User: The target is the sugar-specific transcriptional regulator TrmB from Halobacteria, possibly one domain of it: MQRPIQSNSPSGTGLSTMPADLESPRAKLVYLYLSTQGDASITDLQNGLEMKKLSLYSILGTLRERGLVDQDAERYRIA
The starting binder is an antibody Fv, numbered straight along each chain, with H: for heavy and L: for light: VH: EVQLVQSGPELKKPGASVKVSCKASGYTSTYFVANWVRQAPGQGLEWMGWIVSDPIDITYADDFKGRFVFSLDTSVSTAYLQISSLKAEDTAVYYCERIDEDNNWGQGTLVTVSS VL: DIQVTQSPSSLSASVGDRVTITCITSTDVSGDWNWYQQKPGKVPKLLISGDSDLQPGVPSRFSGSGSGTDFTLTISSLQPEDVATYYCLQLGDGDLTFGQGTKVEIK

The two are predicted to dock like this:
Amino acid sequence: MQRPIQSNSPSGTGLSTMPADLESPRAKLVYLYLSTQGDASITDLQNGLEMKKLSLYSILGTLRERGLVDQDAERYRIA
Amino acid sequence: EVQLVQSGPELKKPGASVKVSCKASGYTSTYFVANWVRQAPGQGLEWMGWIVSDPIDITYADDFKGRFVFSLDTSVSTAYLQISSLKAEDTAVYYCERIDEDNNWGQGTLVTVSS
Amino acid sequence: DIQVTQSPSSLSASVGDRVTITCITSTDVSGDWNWYQQKPGKVPKLLISGDSDLQPGVPSRFSGSGSGTDFTLTISSLQPEDVATYYCLQLGDGDLTFGQGTKVEIK
């Protein structure tokens, strides 16, 4: 379902390209999930990826600091 | 590189309060995720809880619900741990651990509670 | 309340030996574990995050694995600089628990 994706993702295919220097497999998985789902809450990520909150907070923190993910209220999305 | 610098050692009497700071130097983001970890002299590590800045999530381990309060001042990238009604068994080194790809620990703050 | 039992509490091994440290939980948690190293007089250092994500700069002789209630840190060939106390941290949803620690020494 592509209509829920009202994202400001980079142009092209409507999916963001994974950064080449993102080395952690779990960080790649979070990035890919957000690229395909549009946005997600922490709970969505926990359920969709079966990852614990601390791991997700750590990964999302790193992704935000690198400018790869934005957050609006309780939702994370590709920047 | 981000470094975590904690406030200096504290000597307190039972019943007093203490506030430990943990400042992330070289870091300008408003996003802050940290564990607080305690280590009593000669003992193992003990998870006290975490603080997440945005959206705010402050979670305490069961043994630390009550007298222990985490807070954050994002304008100065500093997390705080306040301990009230200090007891002798609160004597420990208190660490902040920033949770990200690089994972950094503060140098620890020794709090000594002695009558 | 999840209980974590880390074993052994201490061990002594020769340089080059394979060393195994195990953490066991009281309940089956699908899980994420962190492993930490604390050298004498130093602050702890994260070695492995989640199941098996080796942190930057950590030698490849360190690895983590596990399933169900049983999680293991392995040092494939013990080196003198690995003398330390090692801790697991079980990652629950808001209830994290450290193991009691394993002191590793060289014979």
Structures and binding changes alike are computed: each variant is judged by how favourable a structure prediction model finds its interface, and nothing here is measured.

User: Start with H:D100I, in CDR-H3. H:Asp100 sits close to the target's Glu65, so two negative charges face each other. Would you expect the swap to destabilise the binder–target complex?

Model: No, the complex is likely stabilised, and this design becomes the running best. In the model, H:Ile100 lies against Gly61, Thr62 and Glu65 on a target helix, and the backbone of neighbouring H:Ile99 gains a hydrogen bond to Ser58. L:Leu91 loses its contact with Lys52. The likely reason is that the swap removes a charge repulsion and puts a greasy side chain in its place.

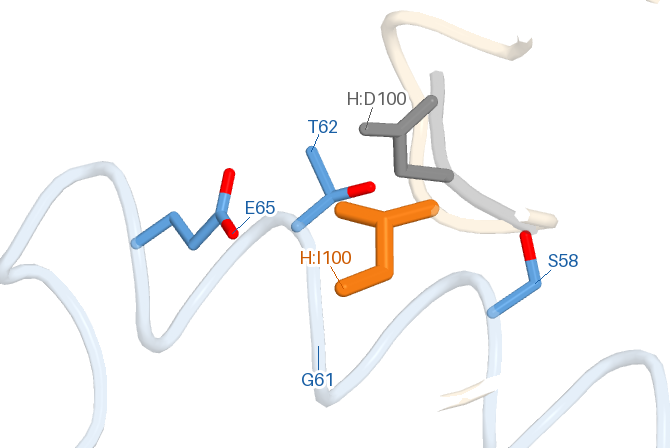
Close-up of H:D100I, with the old side chain in gray, the new one in orange and target residues Ser58, Gly61, Thr62 and Glu65 in blue. Throughout, dashed lines are the polar contacts of just the one model drawn; only those that persist from model to model count as bonds in the text.

User: Next is H:W50N, in CDR-H2. H:Trp50 spreads over the target's Lys53, Leu54 and Tyr57. Assume the swap were introduced. Is binding to the target predicted to drop?

Model: Yes, predicted to drop, and by a wide margin, so the running best stays. The model can't place this variant reliably on the target, so its new contacts can't be read. A plausible reason is size and polarity: asparagine is small and polar, and can't replace the broad aromatic surface that tryptophan offers Leu54 and Tyr57.

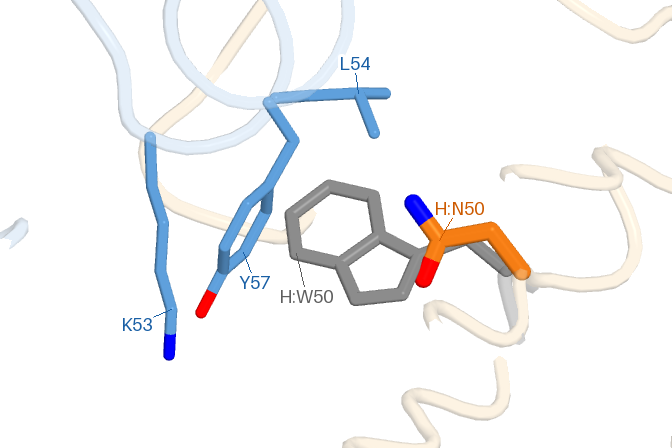
Close-up of H:W50N beside target residues Lys53, Leu54 and Tyr57.

User: Consider H:N35L, in CDR-H1. H:Asn35 makes slight contact with the target's Leu54. Is the H:N35L variant predicted to be the better binder here?

Model: No, predicted worse, and the running best is unchanged. Yet H:Leu35 makes fuller contact with Leu54 than asparagine did, a greasy pairing that looks good on paper. The contacts don't explain the loss. It is a reminder that one extra touch doesn't guarantee a better interface.

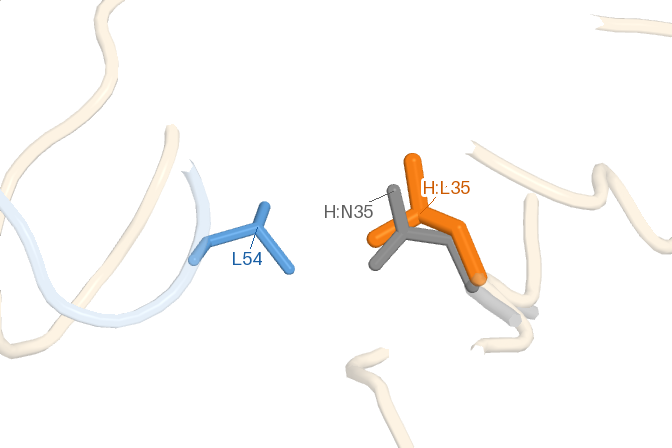
Close-up of H:N35L beside target residue Leu54.

User: On the light chain, take L:D32Y, in CDR-L1. L:Asp32 has a salt bridge with the target's Arg26, a hydrogen bond to Ser55 and contact with Lys52. Would you expect the swap to destabilise the complex?

Model: Yes, the complex is likely destabilised, so the running best remains. L:Tyr32 still rests against Arg26 and Lys52, but the salt bridge and the Ser55 bond are gone, and the whole predicted pose shifts. H:Glu101 picks up a salt bridge with Arg26 and H:Tyr31 a hydrogen bond to the backbone of Tyr57, while H:Ile99 loses Leu54 and its backbone bond to Ser58. The likely cost is the lost negative charge beside two positive target residues.

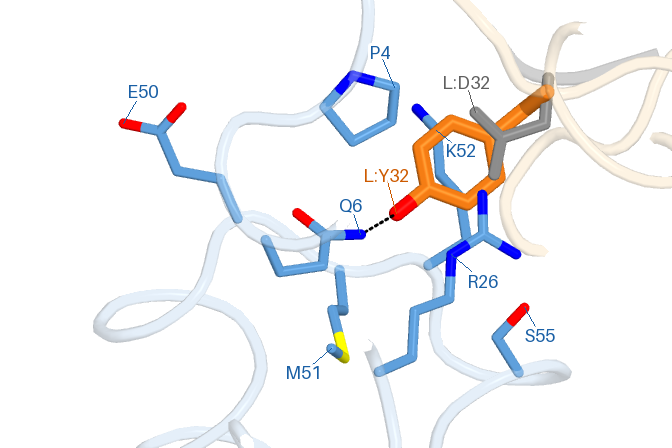
Close-up of L:D32Y, with the old binder laid onto the new pose, showing target residues Pro4, Gln6, Arg26, Glu50, Met51, Lys52 and Ser55.

User: At the same position, try L:D32N. It starts from the same contacts with Arg26, Lys52 and Ser55, and asparagine is nearly the same size as aspartate. Assume it were introduced. Is binding predicted to drop?

Model: Yes, predicted to drop, and heavily. The running best stays. L:Asn32 keeps its contact with Lys52 but loses both the salt bridge with Arg26 and the hydrogen bond to Ser55. Elsewhere, H:Glu101 loses its salt bridge with Arg66, and L:Asp53 its hydrogen bond to Ser24. Since the size hardly changes, the missing charge is the likeliest culprit. Why this falls further than tyrosine isn't clear from the contacts.

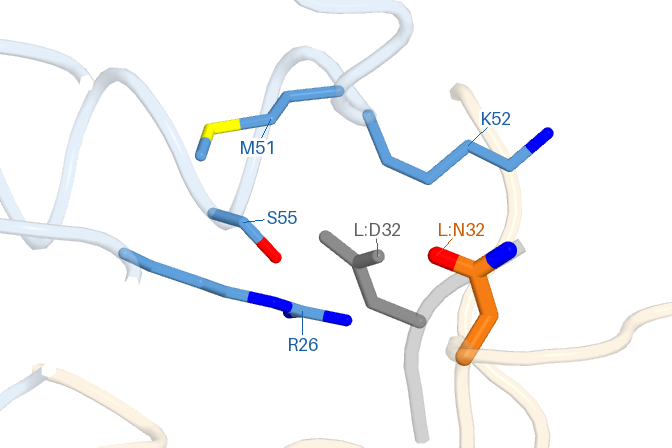
Close-up of L:D32N beside target residues Arg26, Met51, Lys52 and Ser55.

User: Now H:Y27E, in CDR-H1. H:Tyr27 has a hydrogen bond to the target's Glu65. Is this variant predicted to be the better binder?

Model: No, predicted comparable, so the running best is kept. H:Glu27 makes no lasting contact with the target, and H:Ile100 loses its touch on Thr62. Glutamate would be expected to avoid Glu65, as both are negative. The level result suggests that the tyrosine's bond contributes little in this model.

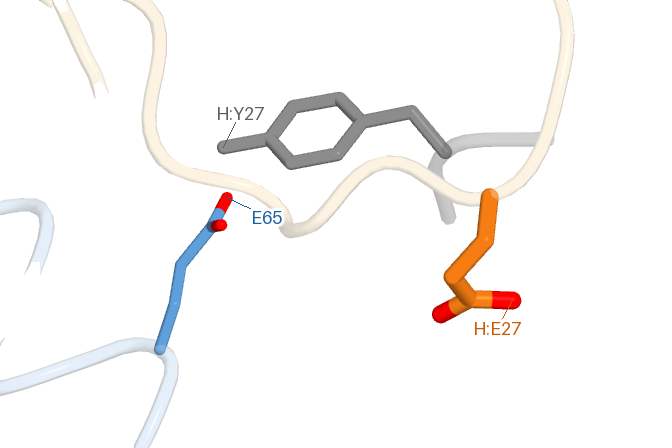
Close-up of H:Y27E beside target residue Glu65.

User: What about H:D54Q, in CDR-H2? H:Asp54 forms a salt bridge with the target's Arg64, and its backbone bonds to Gln71 on a strand. Would you expect the swap to destabilise the complex?

Model: No, complex stability likely stays about the same, and the running best is retained. H:Gln54 trades the salt bridge for a hydrogen bond to Arg64, while its backbone still bonds to Gln71 and now also to Tyr76. H:Tyr31 gains a hydrogen bond to the backbone of Tyr57, and H:Val33 touches that residue's side. These gains may offset the lost charge pairing.

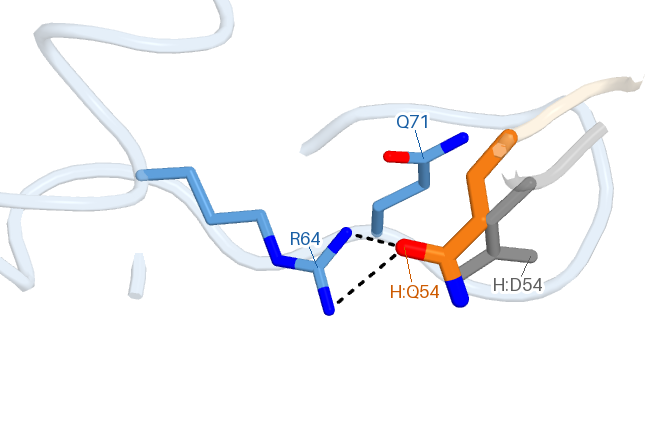
Close-up of H:D54Q beside target residues Arg64 and Gln71.

User: Back to CDR-L1 with L:D32E. L:Asp32 holds Arg26 by a salt bridge, bonds to Ser55 and touches Lys52. Assume glutamate were introduced. Is binding predicted to drop?

Model: No, it's predicted to rise, and this design becomes the running best. L:Glu32 keeps all three of those contacts, and its side chain adds a hydrogen bond to the backbone of Lys52. L:Leu91 also regains contact with Lys52. Glutamate has the same charge as aspartate on a longer side chain, so the likely benefit is extra reach without losing the pairing with Arg26.

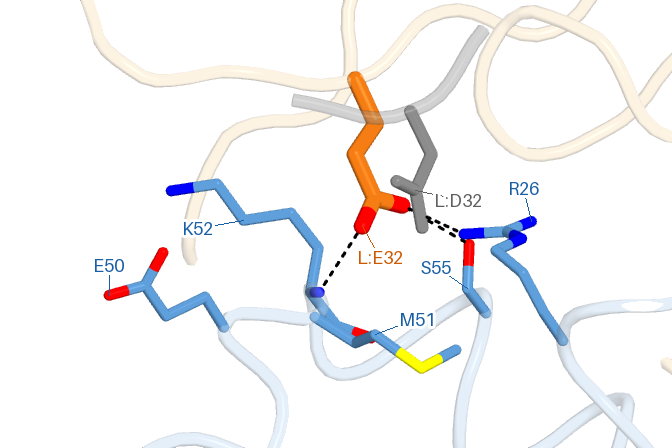
Close-up of L:D32E beside target residues Arg26, Glu50, Met51, Lys52 and Ser55.

User: Next, L:D53H, in CDR-L2. L:Asp53 pairs with Arg26 through a salt bridge, lies against it, and has a hydrogen bond to Ser24. Is the L:D53H variant predicted to be the better binder?

Model: No, predicted far worse, so the running best stands. L:His53 leaves Arg26 and Ser24 and rests on Pro25 instead. The heavy chain rearranges too: H:Tyr31 reaches Gln71 and H:Ile100 reaches Leu54, but H:Ile99 loses Leu54 and the backbone of H:Glu101 loses its bond to Thr62. Histidine has no negative charge to offer Arg26, which probably accounts for much of the drop.

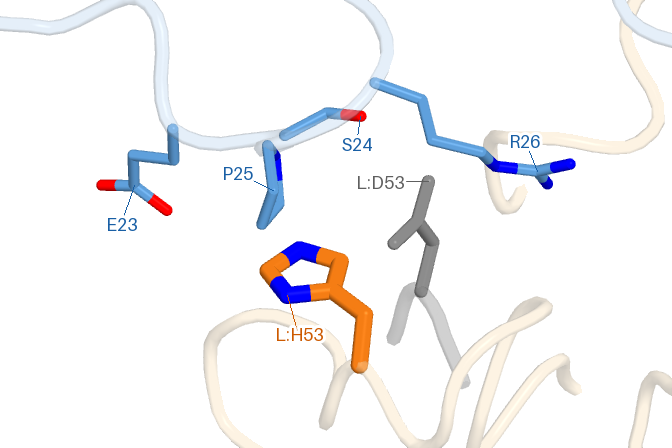
Close-up of L:D53H beside target residues Glu23, Ser24, Pro25 and Arg26.

User: Same position, with L:D53E. The starting contacts are again the salt bridge to Arg26 and the hydrogen bond to Ser24. Would you expect the swap to destabilise the complex?

Model: No, the complex is likely stabilised, and this design is the new running best. L:Glu53 keeps the salt bridge and the Ser24 bond, adds a side-chain hydrogen bond to the backbone of Arg26, and touches Pro25. Nearby, L:Ser49 gains a hydrogen bond to Arg26. The inference is that a retained negative charge on a longer side chain suits this spot.

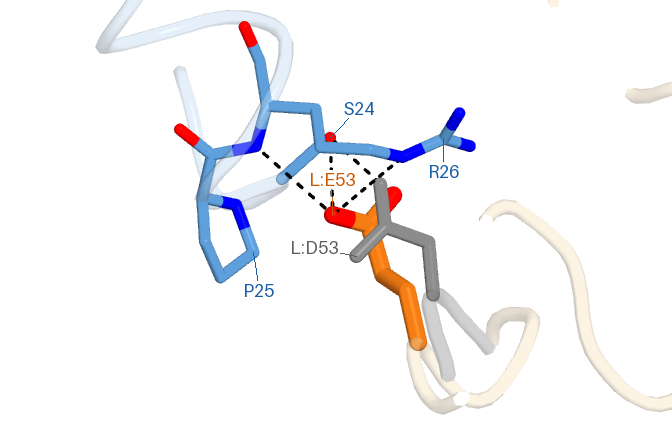
Close-up of L:D53E beside target residues Ser24, Pro25 and Arg26.

User: Consider H:S29F, in CDR-H1. H:Ser29 has a hydrogen bond to the target's Glu65. Assume phenylalanine were introduced. Is binding predicted to drop?

Model: No, predicted to stay level, so the running best is unchanged. H:Phe29 has no lasting contact with the target, and H:Glu101 loses its contact with Glu65. Phenylalanine can't form the serine's side-chain hydrogen bond, so that bond probably matters little here.

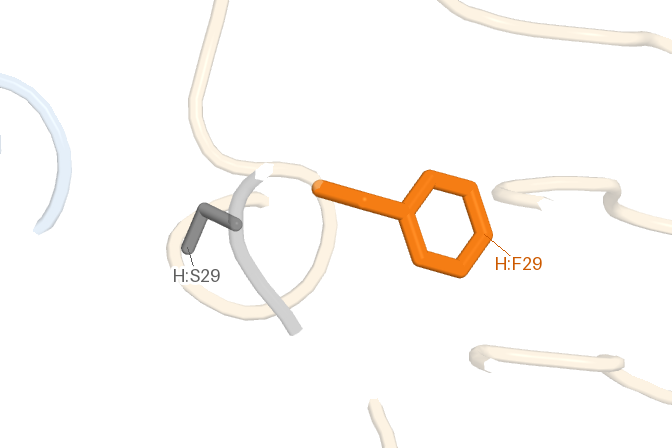
Close-up of H:S29F, with the old binder laid onto the new pose and no target residue near enough to be drawn.

User: Now H:D57Y, in CDR-H2. H:Asp57 forms a hydrogen bond to the target's Tyr57 and lies against it. Is this variant predicted to be the better binder?

Model: No, predicted far worse, and the running best remains. The variant's position on the target is too uncertain for its contacts to be read. A tentative reason is that tyrosine is much bulkier than aspartate and uncharged, so it may not fit the space beside Tyr57.

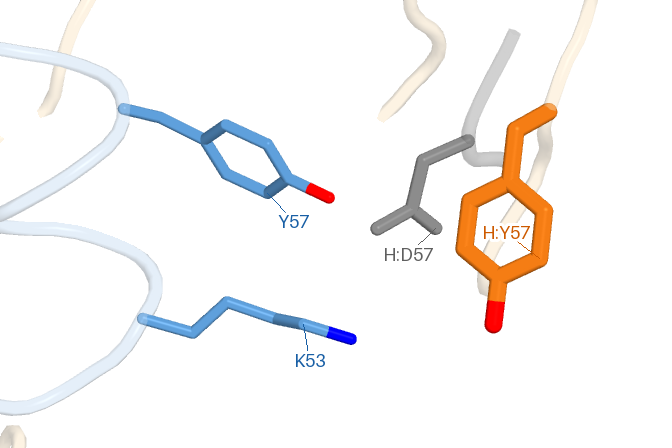
Close-up of H:D57Y, with the variant laid onto the earlier design's pose, beside target residues Lys53 and Tyr57.

User: In CDR-H3, take H:I99V. H:Ile99 touches the target's Leu54 and Ser58, and its backbone bonds to Ser58. Would you expect the swap to destabilise the complex?

Model: No, stability likely stays about the same, so the running best is kept. H:Val99 keeps the backbone bond and its contact with Ser58 but no longer reaches Leu54. H:Val33 gains contact with Tyr57, while H:Glu101 loses Glu65. Valine is slightly smaller but just as greasy, which fits a near-neutral result.

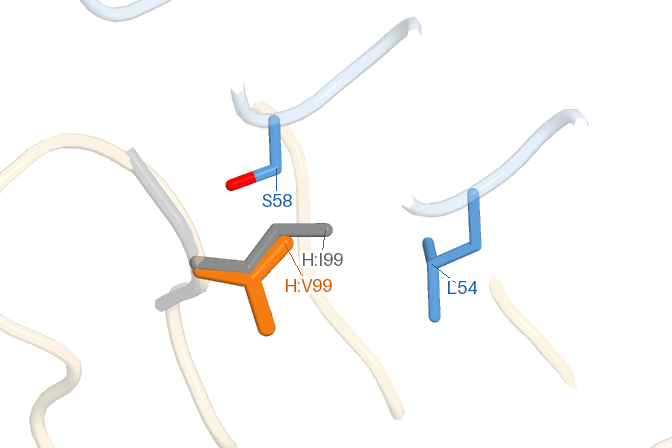
Close-up of H:I99V beside target residues Leu54 and Ser58.

User: Then there is L:S49Y, a framework position next to CDR-L2. L:Ser49 has a hydrogen bond to the target's Arg26. Assume tyrosine were introduced. Is binding predicted to drop?

Model: Yes, predicted to drop, and the running best stays. L:Tyr49 loses the bond to Arg26 and makes slight contact with Ser24. L:Asp93 gains a salt bridge with Lys52, but H:Glu101 loses its contact with Glu65. Tyrosine's bulk may be hard to fit where a small serine sat close to Arg26.

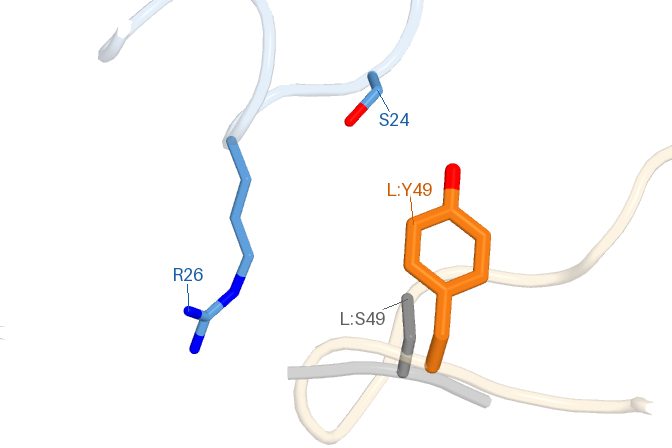
Close-up of L:S49Y beside target residues Ser24 and Arg26.

User: Take H:Y31D, in CDR-H1. H:Tyr31 lies across the target's Gly61 and Arg64, and aspartate would bring a negative charge near that arginine. Is the variant predicted to be the better binder?

Model: No, predicted far worse, so the running best is retained. The model gives no dependable placement, so any new pairing with Arg64 can't be confirmed. The likely loss is the broad aromatic surface, which a small charged side chain can't replace.

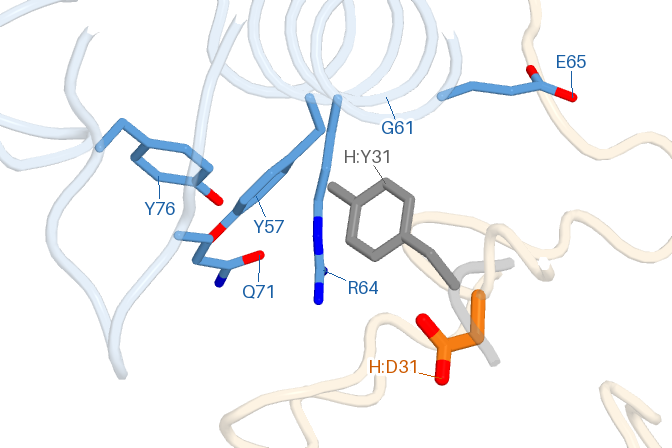
Close-up of H:Y31D beside target residues Tyr57, Gly61, Arg64, Glu65, Gln71 and Tyr76.

User: Return to CDR-H2 with H:D57H. H:Asp57 again starts with its hydrogen bond to the target's Tyr57 and its contact with that ring. Would you expect the swap to destabilise the complex?

Model: Yes, the complex is likely destabilised, and strongly. The running best stands. H:His57 gives up Tyr57 and forms a hydrogen bond to Glu74, in a loop. L:Leu96 gains contact with Leu54, while H:Glu101 loses Glu65. As with tyrosine here, the swap replaces a compact acidic side chain with a larger ring, and the new bond doesn't appear to compensate.

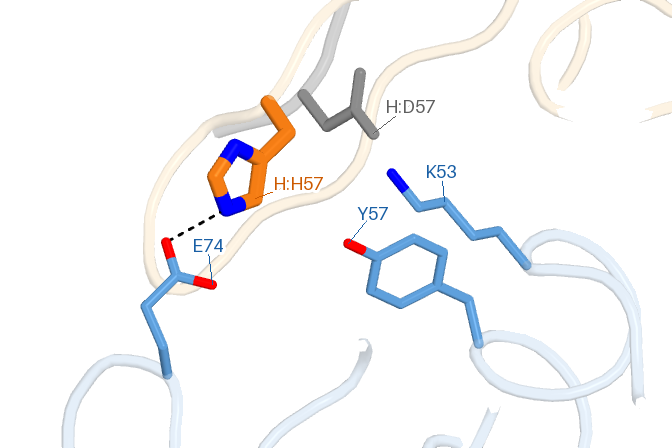
Close-up of H:D57H beside target residues Lys53, Tyr57 and Glu74.

User: Consider L:L96F, in CDR-L3. L:Leu96 grazes the target's Leu54. Assume phenylalanine were introduced. Is binding predicted to drop?

Model: Yes, predicted to drop by a large margin, so the running best is unchanged. L:Phe96 has no steady contact with the target, and H:Glu101 loses Glu65. Those are small changes for so big a fall, and the contacts don't fully explain it. The larger ring may simply fit poorly.

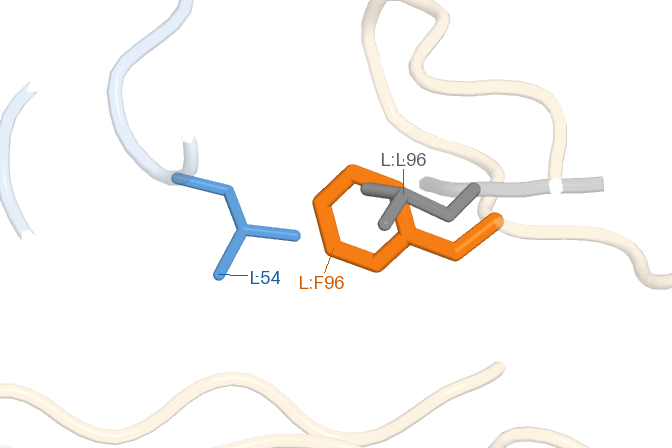
Close-up of L:L96F beside target residue Leu54.

User: And L:L91S, also in CDR-L3? L:Leu91 rests on the target's Lys52 and Leu54. Is this variant predicted to be the better binder?

Model: No, predicted worse, and the running best stays as it is. L:Ser91 keeps just a faint touch on Lys52 and Leu54, and H:Glu101 loses Glu65. Serine is shorter and polar, so it probably gives up greasy contact that leucine supplied.

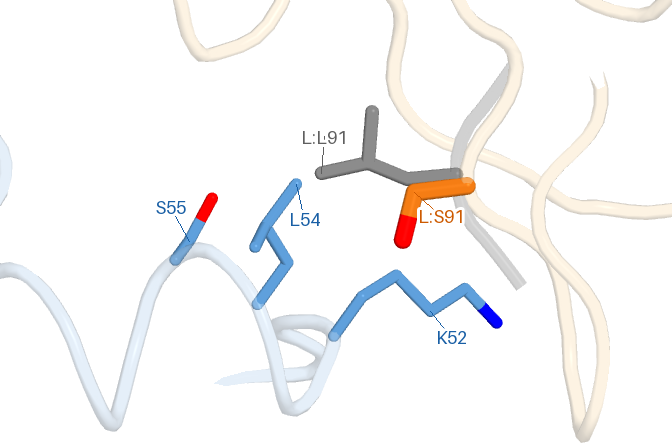
Close-up of L:L91S beside target residues Lys52, Leu54 and Ser55.

User: Which design is the overall best, then?

Model: The one carrying H:D100I, L:D32E and L:D53E. It is predicted to be a far better binder than the start, though the model is only moderately confident in its interface. Its sequence is: VH: EVQLVQSGPELKKPGASVKVSCKASGYTSTYFVANWVRQAPGQGLEWMGWIVSDPIDITYADDFKGRFVFSLDTSVSTAYLQISSLKAEDTAVYYCERIIEDNNWGQGTLVTVSS VL: DIQVTQSPSSLSASVGDRVTITCITSTDVSGEWNWYQQKPGKVPKLLISGDSELQPGVPSRFSGSGSGTDFTLTISSLQPEDVATYYCLQLGDGDLTFGQGTKVEIK

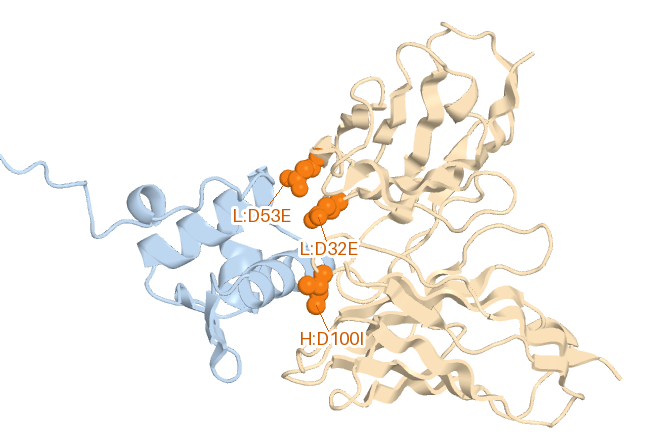
The whole final complex, with the target in pale blue, the binder in pale orange, and the side chains that differ from the start as orange spheres.

User: So what does this target want from a binder?

Model: The predictions favor two kinds of contact. Around Arg26 and Lys52, they favor negative charge with reach. At L:32 and L:53, glutamate beats aspartate, and every uncharged or histidine swap tried there does worse. Beside them, a small serine at L:49 is preferred to tyrosine.

Along the helix holding Leu54, Tyr57, Ser58 and Gly61, they favor greasy and aromatic surface: tryptophan at H:50, tyrosine at H:31, and leucine at L:91. Isoleucine at H:100 suits the neighbouring stretch by Glu65, where aspartate brought like charges together. At H:99, isoleucine and valine come out level.

Fit matters as well. H:57 favors a compact aspartate beside the target's Tyr57, and both rings tried there are predicted to cost a great deal. L:96 favors leucine over phenylalanine, and H:35 asparagine over leucine, though the contacts leave both results partly or wholly unexplained.

Other positions look forgiving: H:27 and H:29 tolerate losing their bonds to Glu65, and H:54 accepts glutamine in place of aspartate near Arg64. What the predictions advise against is removing the acids facing Arg26, adding negative charge near Glu65 at H:100, trimming the large side chains over the helix, and forcing bulk into tight spots.